# Tuning an antibody against a Sodalis flagella synthesis protein

The starting design is an antibody Fv that sits against a mostly helical patch of its target, a flagella synthesis protein from Sodalis. Every structure and binding outcome here is inferred by computation, and none has been observed in an experiment.

Target, possibly one domain of the protein: MKTLETLLAAMAELLIKLEATLAQEQQLLSAGQVNAPLLHRTTETKDEQLSTLQHMNHQRQLLEQETGLQAPYESDAGLHADWEIILNHTRALQQRNQRNGLLLDVHLKLNQRGLSTMSEQRSLSRMYDPTGHASAQALLGPKFSV

Starting design: VH: EVKLEESGGGLVQPGGSMKLSCAASGFTFADYSMDWVRQSPEKGLEWVAEILPSEENPAIHYAESVKGRFTVSRDDSKSSVYLQMNSLRAEDTGIYYCSGAAFQYWGQGTLVTVSA VL: QVVLTQSPGIMSASPGEKVTITCSASSSLRNMYWFQQKPGTSPKLWIYSTSNLASGVPARFRGSGSGTSYSLTISRMEAEDAATYYCQQVNTYPLTFGGGTKLEIK

Numbering is sequential along each chain. Binder residues are marked heavy or light, and all others belong to the target.

The heavy loops follow the target helix from H80 to R91. Heavy S33 hydrogen-bonds to H80 and E84, heavy Y32 and Q104 hydrogen-bond to N88, and heavy D31 pairs with R91 and K143. Light V90 meets G78 backbone to backbone, while light R30 forms a salt bridge with E5.

## Step 1

Problem: Heavy S54 grazes E74, and light Y48 rests on I85. What follows from heavy S54->R and light Y48->W?

Solution: The variant ranks about level with the start, which remains the running best. The arginine pairs with E74, and the broader tryptophan covers A12, D82 and I85. Light N52 loses I16, however, so gains and losses may offset each other.

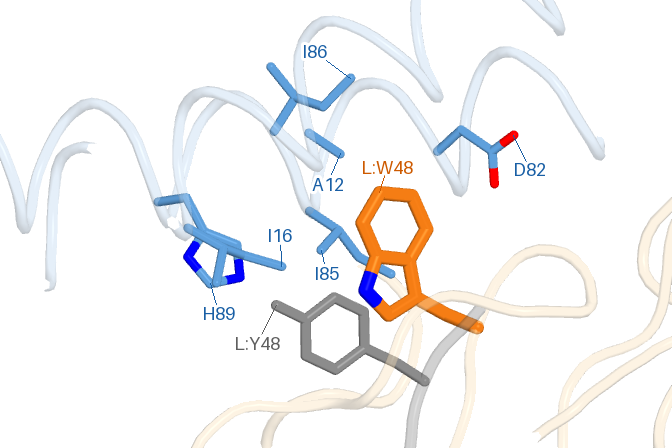
Light Y48->W near target A12, D82 and I85, with the old side chain gray, the new one orange and target residues blue. The close-ups each come from a single predicted structure, whose polar contacts are dashed; the discussion ignores those that don't recur across predictions.

## Step 2

Problem: Heavy T28 only brushes R91, while heavy L52 lies against E74 and H80. How do heavy T28->Q and L52->T fare?

Solution: The ranking hardly moves, and neither swap is kept. The longer glutamine reaches R91. Threonine hydrogen-bonds to E74 but leaves H80, perhaps an even trade of packing for a polar contact.

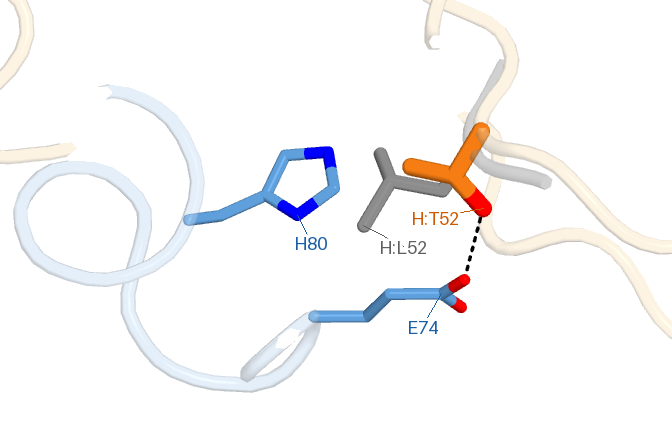
Heavy L52->T beside target E74 and H80.

## Step 3

Problem: Heavy D31 pairs with R91 and K143, and heavy S33 hydrogen-bonds to H80 and E84. What happens with heavy D31->Y and S33->A?

Solution: This design ranks far lower and is dropped. It has no reliable predicted placement on the target. Losing the serine hydroxyl could be responsible, as could replacing a small acid with a bulky ring.

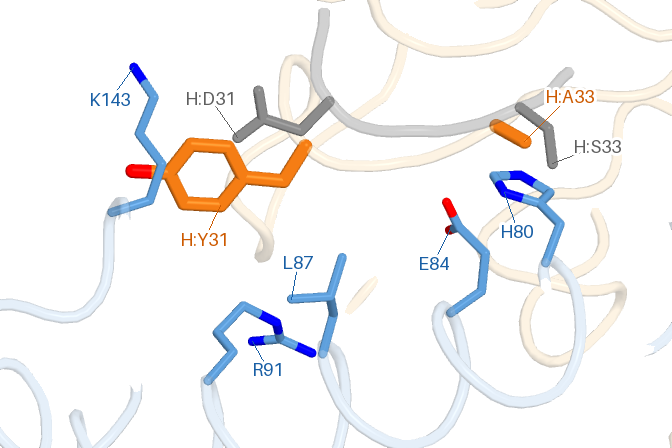
Heavy D31->Y and S33->A with target H80, E84, R91 and K143.

## Step 4

Problem: Light N91 skims D76, A77 and G78, and light Y93 leans on A77. Where do light N91->A and Y93->Q leave the design?

Solution: It ranks far lower, so the start stands. Both new residues make only glancing contact with A77, and other light-chain contacts shift. The tyrosine ring may be useful cover for that small nonpolar residue, though the asparagine could matter too.

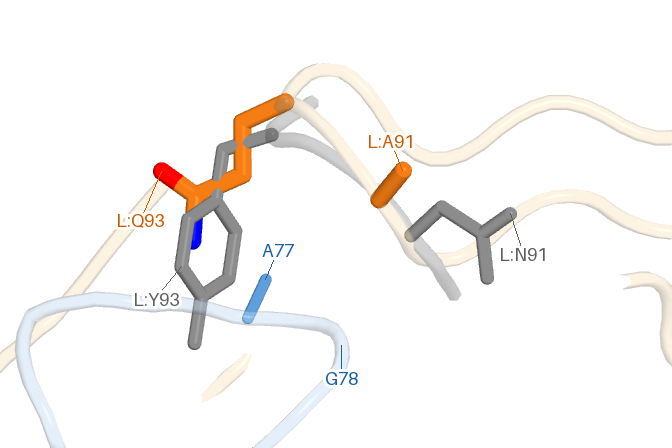
Light N91->A and Y93->Q near target A77 and G78.

## Step 5

Problem: Heavy L52 touches E74 and H80. Heavy A102 touches A81 and I85, and its backbone bonds to E84. What do heavy L52->F and A102->M bring?

Solution: The pair ranks higher and becomes the running best. Phenylalanine adds P72 to the leucine's contacts. Methionine lies across H80, A81 and E84, giving up I85 but keeping the backbone bond. Fuller packing around H80 probably helps, although neither swap is tested alone.

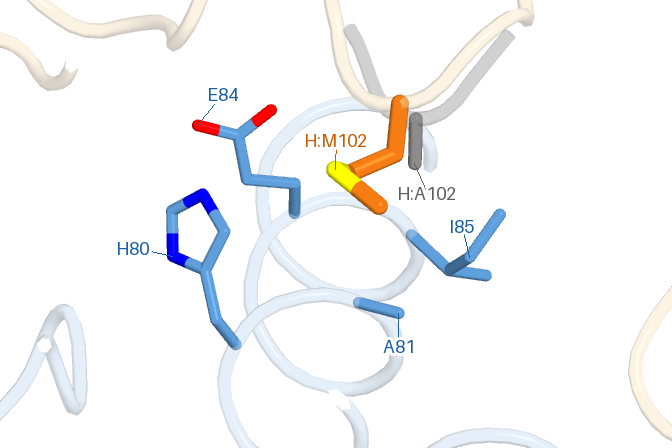
Heavy A102->M among target H80, A81, E84 and I85.

## Step 6

Problem: In the running best, heavy D31 pairs with R91 and heavy E50 scarcely reaches H80. How do heavy D31->W and E50->Y compare?

Solution: They rank far lower and are discarded. Tyrosine hydrogen-bonds to H80, but heavy S33 loses its own bond there. Tryptophan merely grazes L87, and heavy Y32 loses its E84 packing and N88 bond. The added bulk seems to unsettle neighbouring contacts.

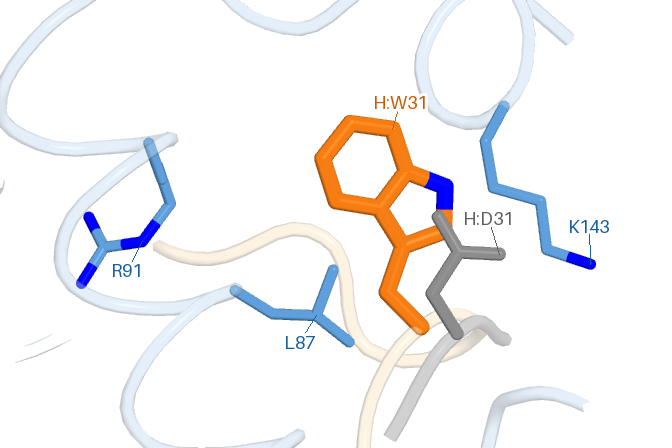
Heavy D31->W near target L87, R91 and K143.

## Step 7

Problem: Heavy A101 brushes E84, and heavy M102 spans H80, A81 and E84. What is the effect of heavy A101->H and M102->V?

Solution: The rank is essentially unchanged, and the running best stays. Histidine hydrogen-bonds to N88, while heavy Y32 and Q104 stop packing there. The shorter valine keeps A81 and E84 but misses H80. Contacts appear to be redistributed with little net gain.

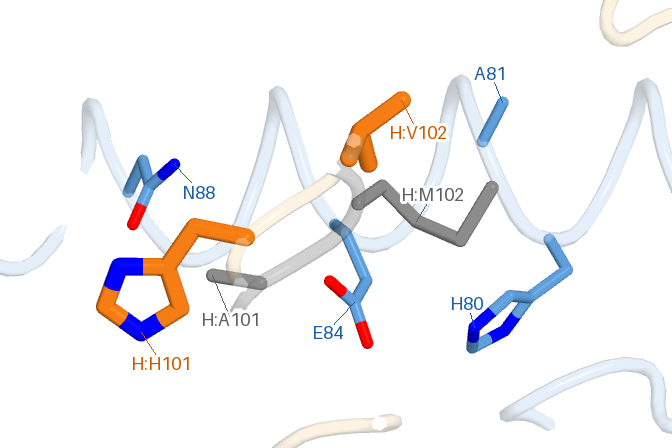
Heavy A101->H and M102->V with target H80, A81, E84 and N88.

## Step 8

Problem: Heavy P53 now just grazes E84. Light R30 forms salt bridges with E5, D76 and D82 and bonds to the G78 backbone. What comes of heavy P53->L and light R30->N?

Solution: The result ranks far lower, without a dependable modelled pose, and is set aside. Short, neutral asparagine cannot balance a cluster of acids as arginine can. That is a plausible cause, but removing proline may also alter the heavy loop.

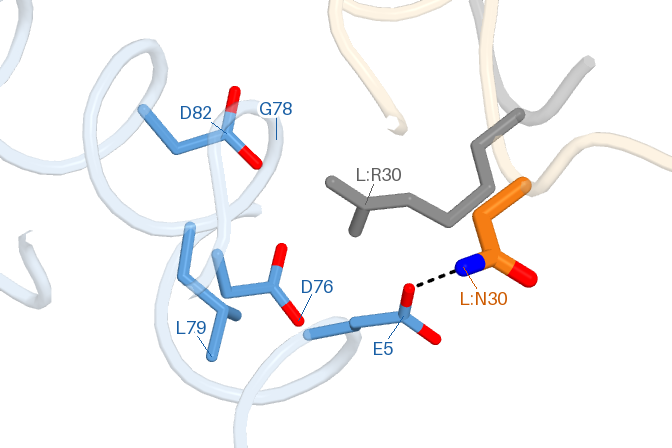
Light R30->N near target E5, D76, G78 and D82.

## Step 9

Problem: Heavy D31 pairs with R91, and heavy S33 bonds to H80 and E84. How does the design respond to heavy D31->G and S33->T?

Solution: It ranks about the same, and the swaps are not carried forward. Threonine retains a hydroxyl and hydrogen-bonds to both partners. Glycine bonds to R91 through its backbone, suggesting that the salt bridge is replaceable.

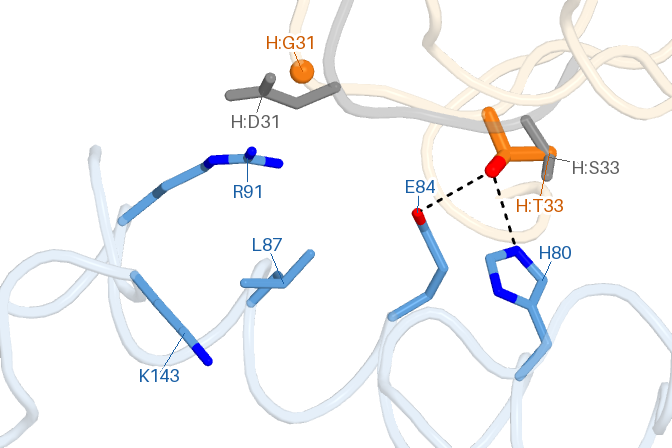
Heavy D31->G and S33->T with target H80, E84 and R91.

## Step 10

Problem: Heavy F52 covers P72, E74 and H80. Light Y48 rests on I85 and hydrogen-bonds to H89. What do heavy F52->Q and light Y48->G do?

Solution: The variant ranks far lower and goes no further. Glutamine bonds to the E74 backbone but loses P72, and glycine makes no lasting contact. Since polar threonine was tolerated at heavy 52 in step 2, the missing tyrosine may be the greater cost.

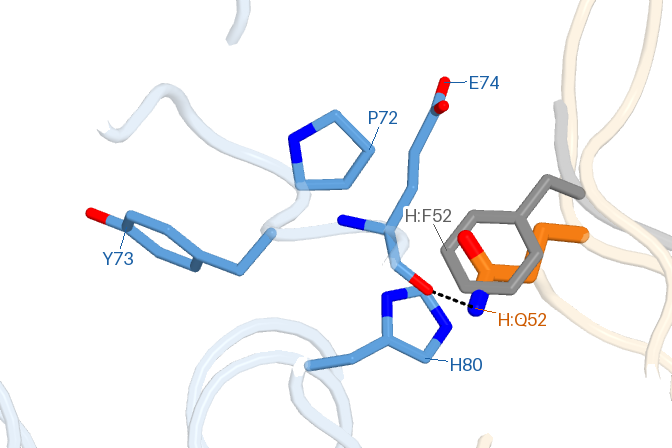
Heavy F52->Q beside target P72, E74 and H80.

## Step 11

Problem: Heavy T28 now lies against R91, and heavy A101 brushes E84. Where do heavy T28->N and A101->P place the design?

Solution: It ranks higher, and both swaps join the running best. The contacts do not explain why: the new residues touch what the old ones did, and some contacts elsewhere disappear, including heavy M102 with H80. Proline might stiffen its loop in a useful shape, but that is conjecture.

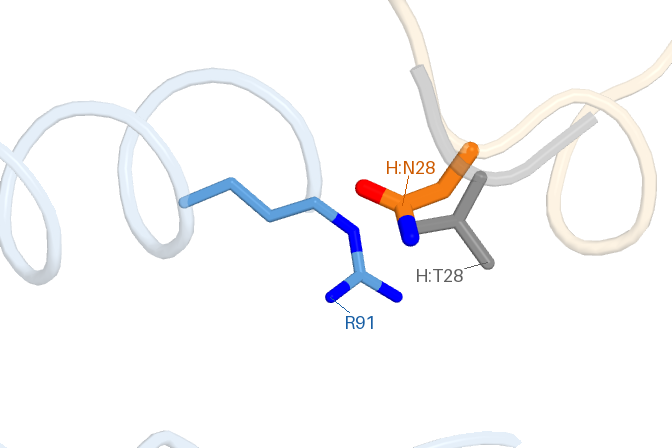
Heavy T28->N next to target R91.

## Step 12

Problem: Heavy D31 pairs with R91. Heavy Y32 lies on E84 and L87 and hydrogen-bonds to R91. What results from heavy D31->F and Y32->D?

Solution: This version ranks lower, leaving the running best in place. Phenylalanine only skims R91 and N111. The new aspartate takes over the R91 salt bridge but sits close to E84, where like-charge repulsion and the loss of the ring's packing probably count against it.

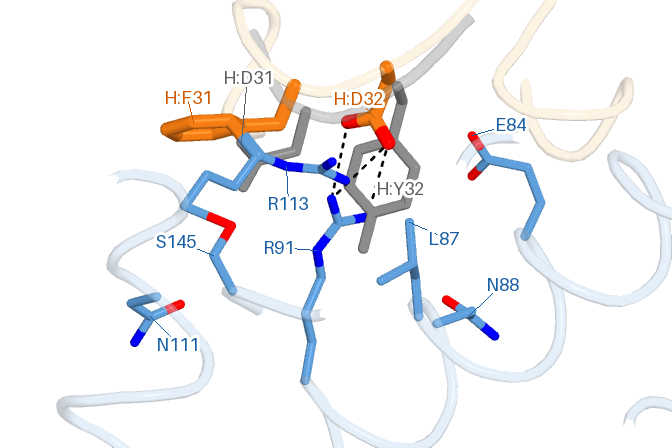
Heavy D31->F and Y32->D with target E84, L87, R91 and N111.

## Step 13

Problem: Light R30 pairs with E5 and D76, and light N91 meets G78 backbone to backbone. How do light R30->L and N91->L turn out?

Solution: They rank far lower and are not kept. The predicted placement is too uncertain to assign contacts. Leucine offers no charge to the acidic patch, echoing step 8, but light N91 was also replaced in step 4, so either swap could be responsible.

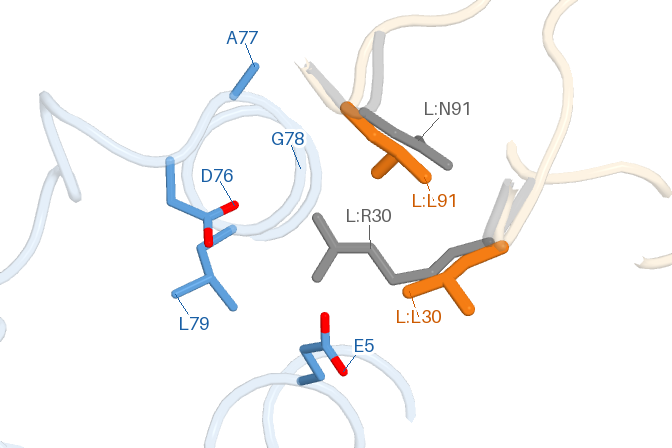
Light R30->L and N91->L, laid onto the earlier design's pose, near target E5, D76 and G78.

## Step 14

Problem: Heavy Y32 contacts E84, L87 and R91. Light V90 touches A81 and bonds to the G78 backbone. What changes with heavy Y32->W and light V90->M?

Solution: The two designs rank about equally, so the running best holds. Tryptophan spreads over E84, L87, N88 and R91 but lacks the tyrosine's hydrogen bond. Methionine reproduces the valine's contacts, which makes sense for a bond supplied by the backbone.

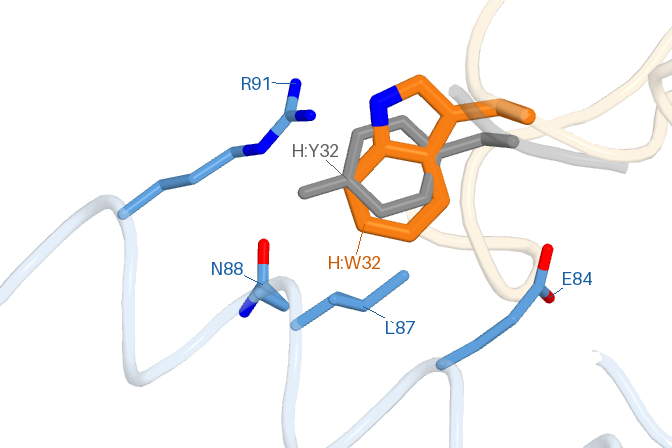
Heavy Y32->W along target E84, L87, N88 and R91.

## The resulting design

The overall best comes from step 11 and carries heavy T28->N, L52->F, A101->P and A102->M. It ranks far higher than the start, with a confidently predicted interface.

Final design: VH: EVKLEESGGGLVQPGGSMKLSCAASGFNFADYSMDWVRQSPEKGLEWVAEIFPSEENPAIHYAESVKGRFTVSRDDSKSSVYLQMNSLRAEDTGIYYCSGPMFQYWGQGTLVTVSA VL: QVVLTQSPGIMSASPGEKVTITCSASSSLRNMYWFQQKPGTSPKLWIYSTSNLASGVPARFRGSGSGTSYSLTISRMEAEDAATYYCQQVNTYPLTFGGGTKLEIK

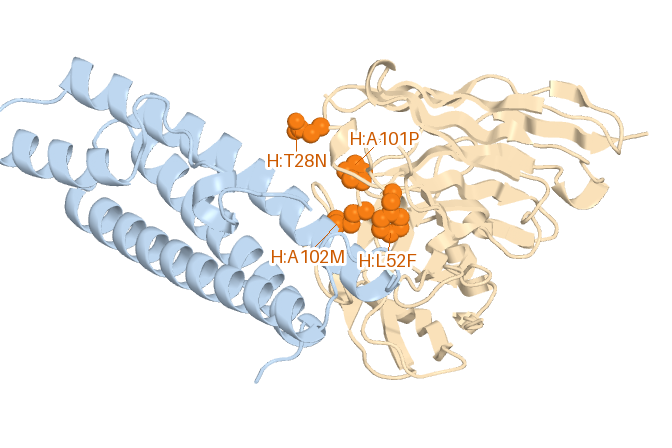
The whole final complex, with the target pale blue, the binder pale orange and side chains that differ from the start as orange spheres.

## What this target wants

Along target H80 to R91, the predictions favor a small hydroxyl side chain at heavy 33 for H80 and E84, and an aromatic ring at heavy 32 over E84 and L87. Heavy 31 does best when small, with aspartate or glycine meeting R91.

They also favor phenylalanine at heavy 52, covering P72, E74 and H80, together with methionine at heavy 102 against E84. Heavy N28 and P101 help as a pair, for unclear reasons.

On the light chain, the favored designs keep arginine at 30 for E5 and D76, an aromatic at 48 over I85, tyrosine at 93 on A77, and asparagine at 91, whose backbone joins that of light 90 in bonding to G78.

The changes to avoid are bulky rings at heavy 31, an acid beside target E84, a neutral residue at light 30, and stripping the rings from light 48 or 93. Because every swap comes paired with another, these preferences for single positions remain inferences.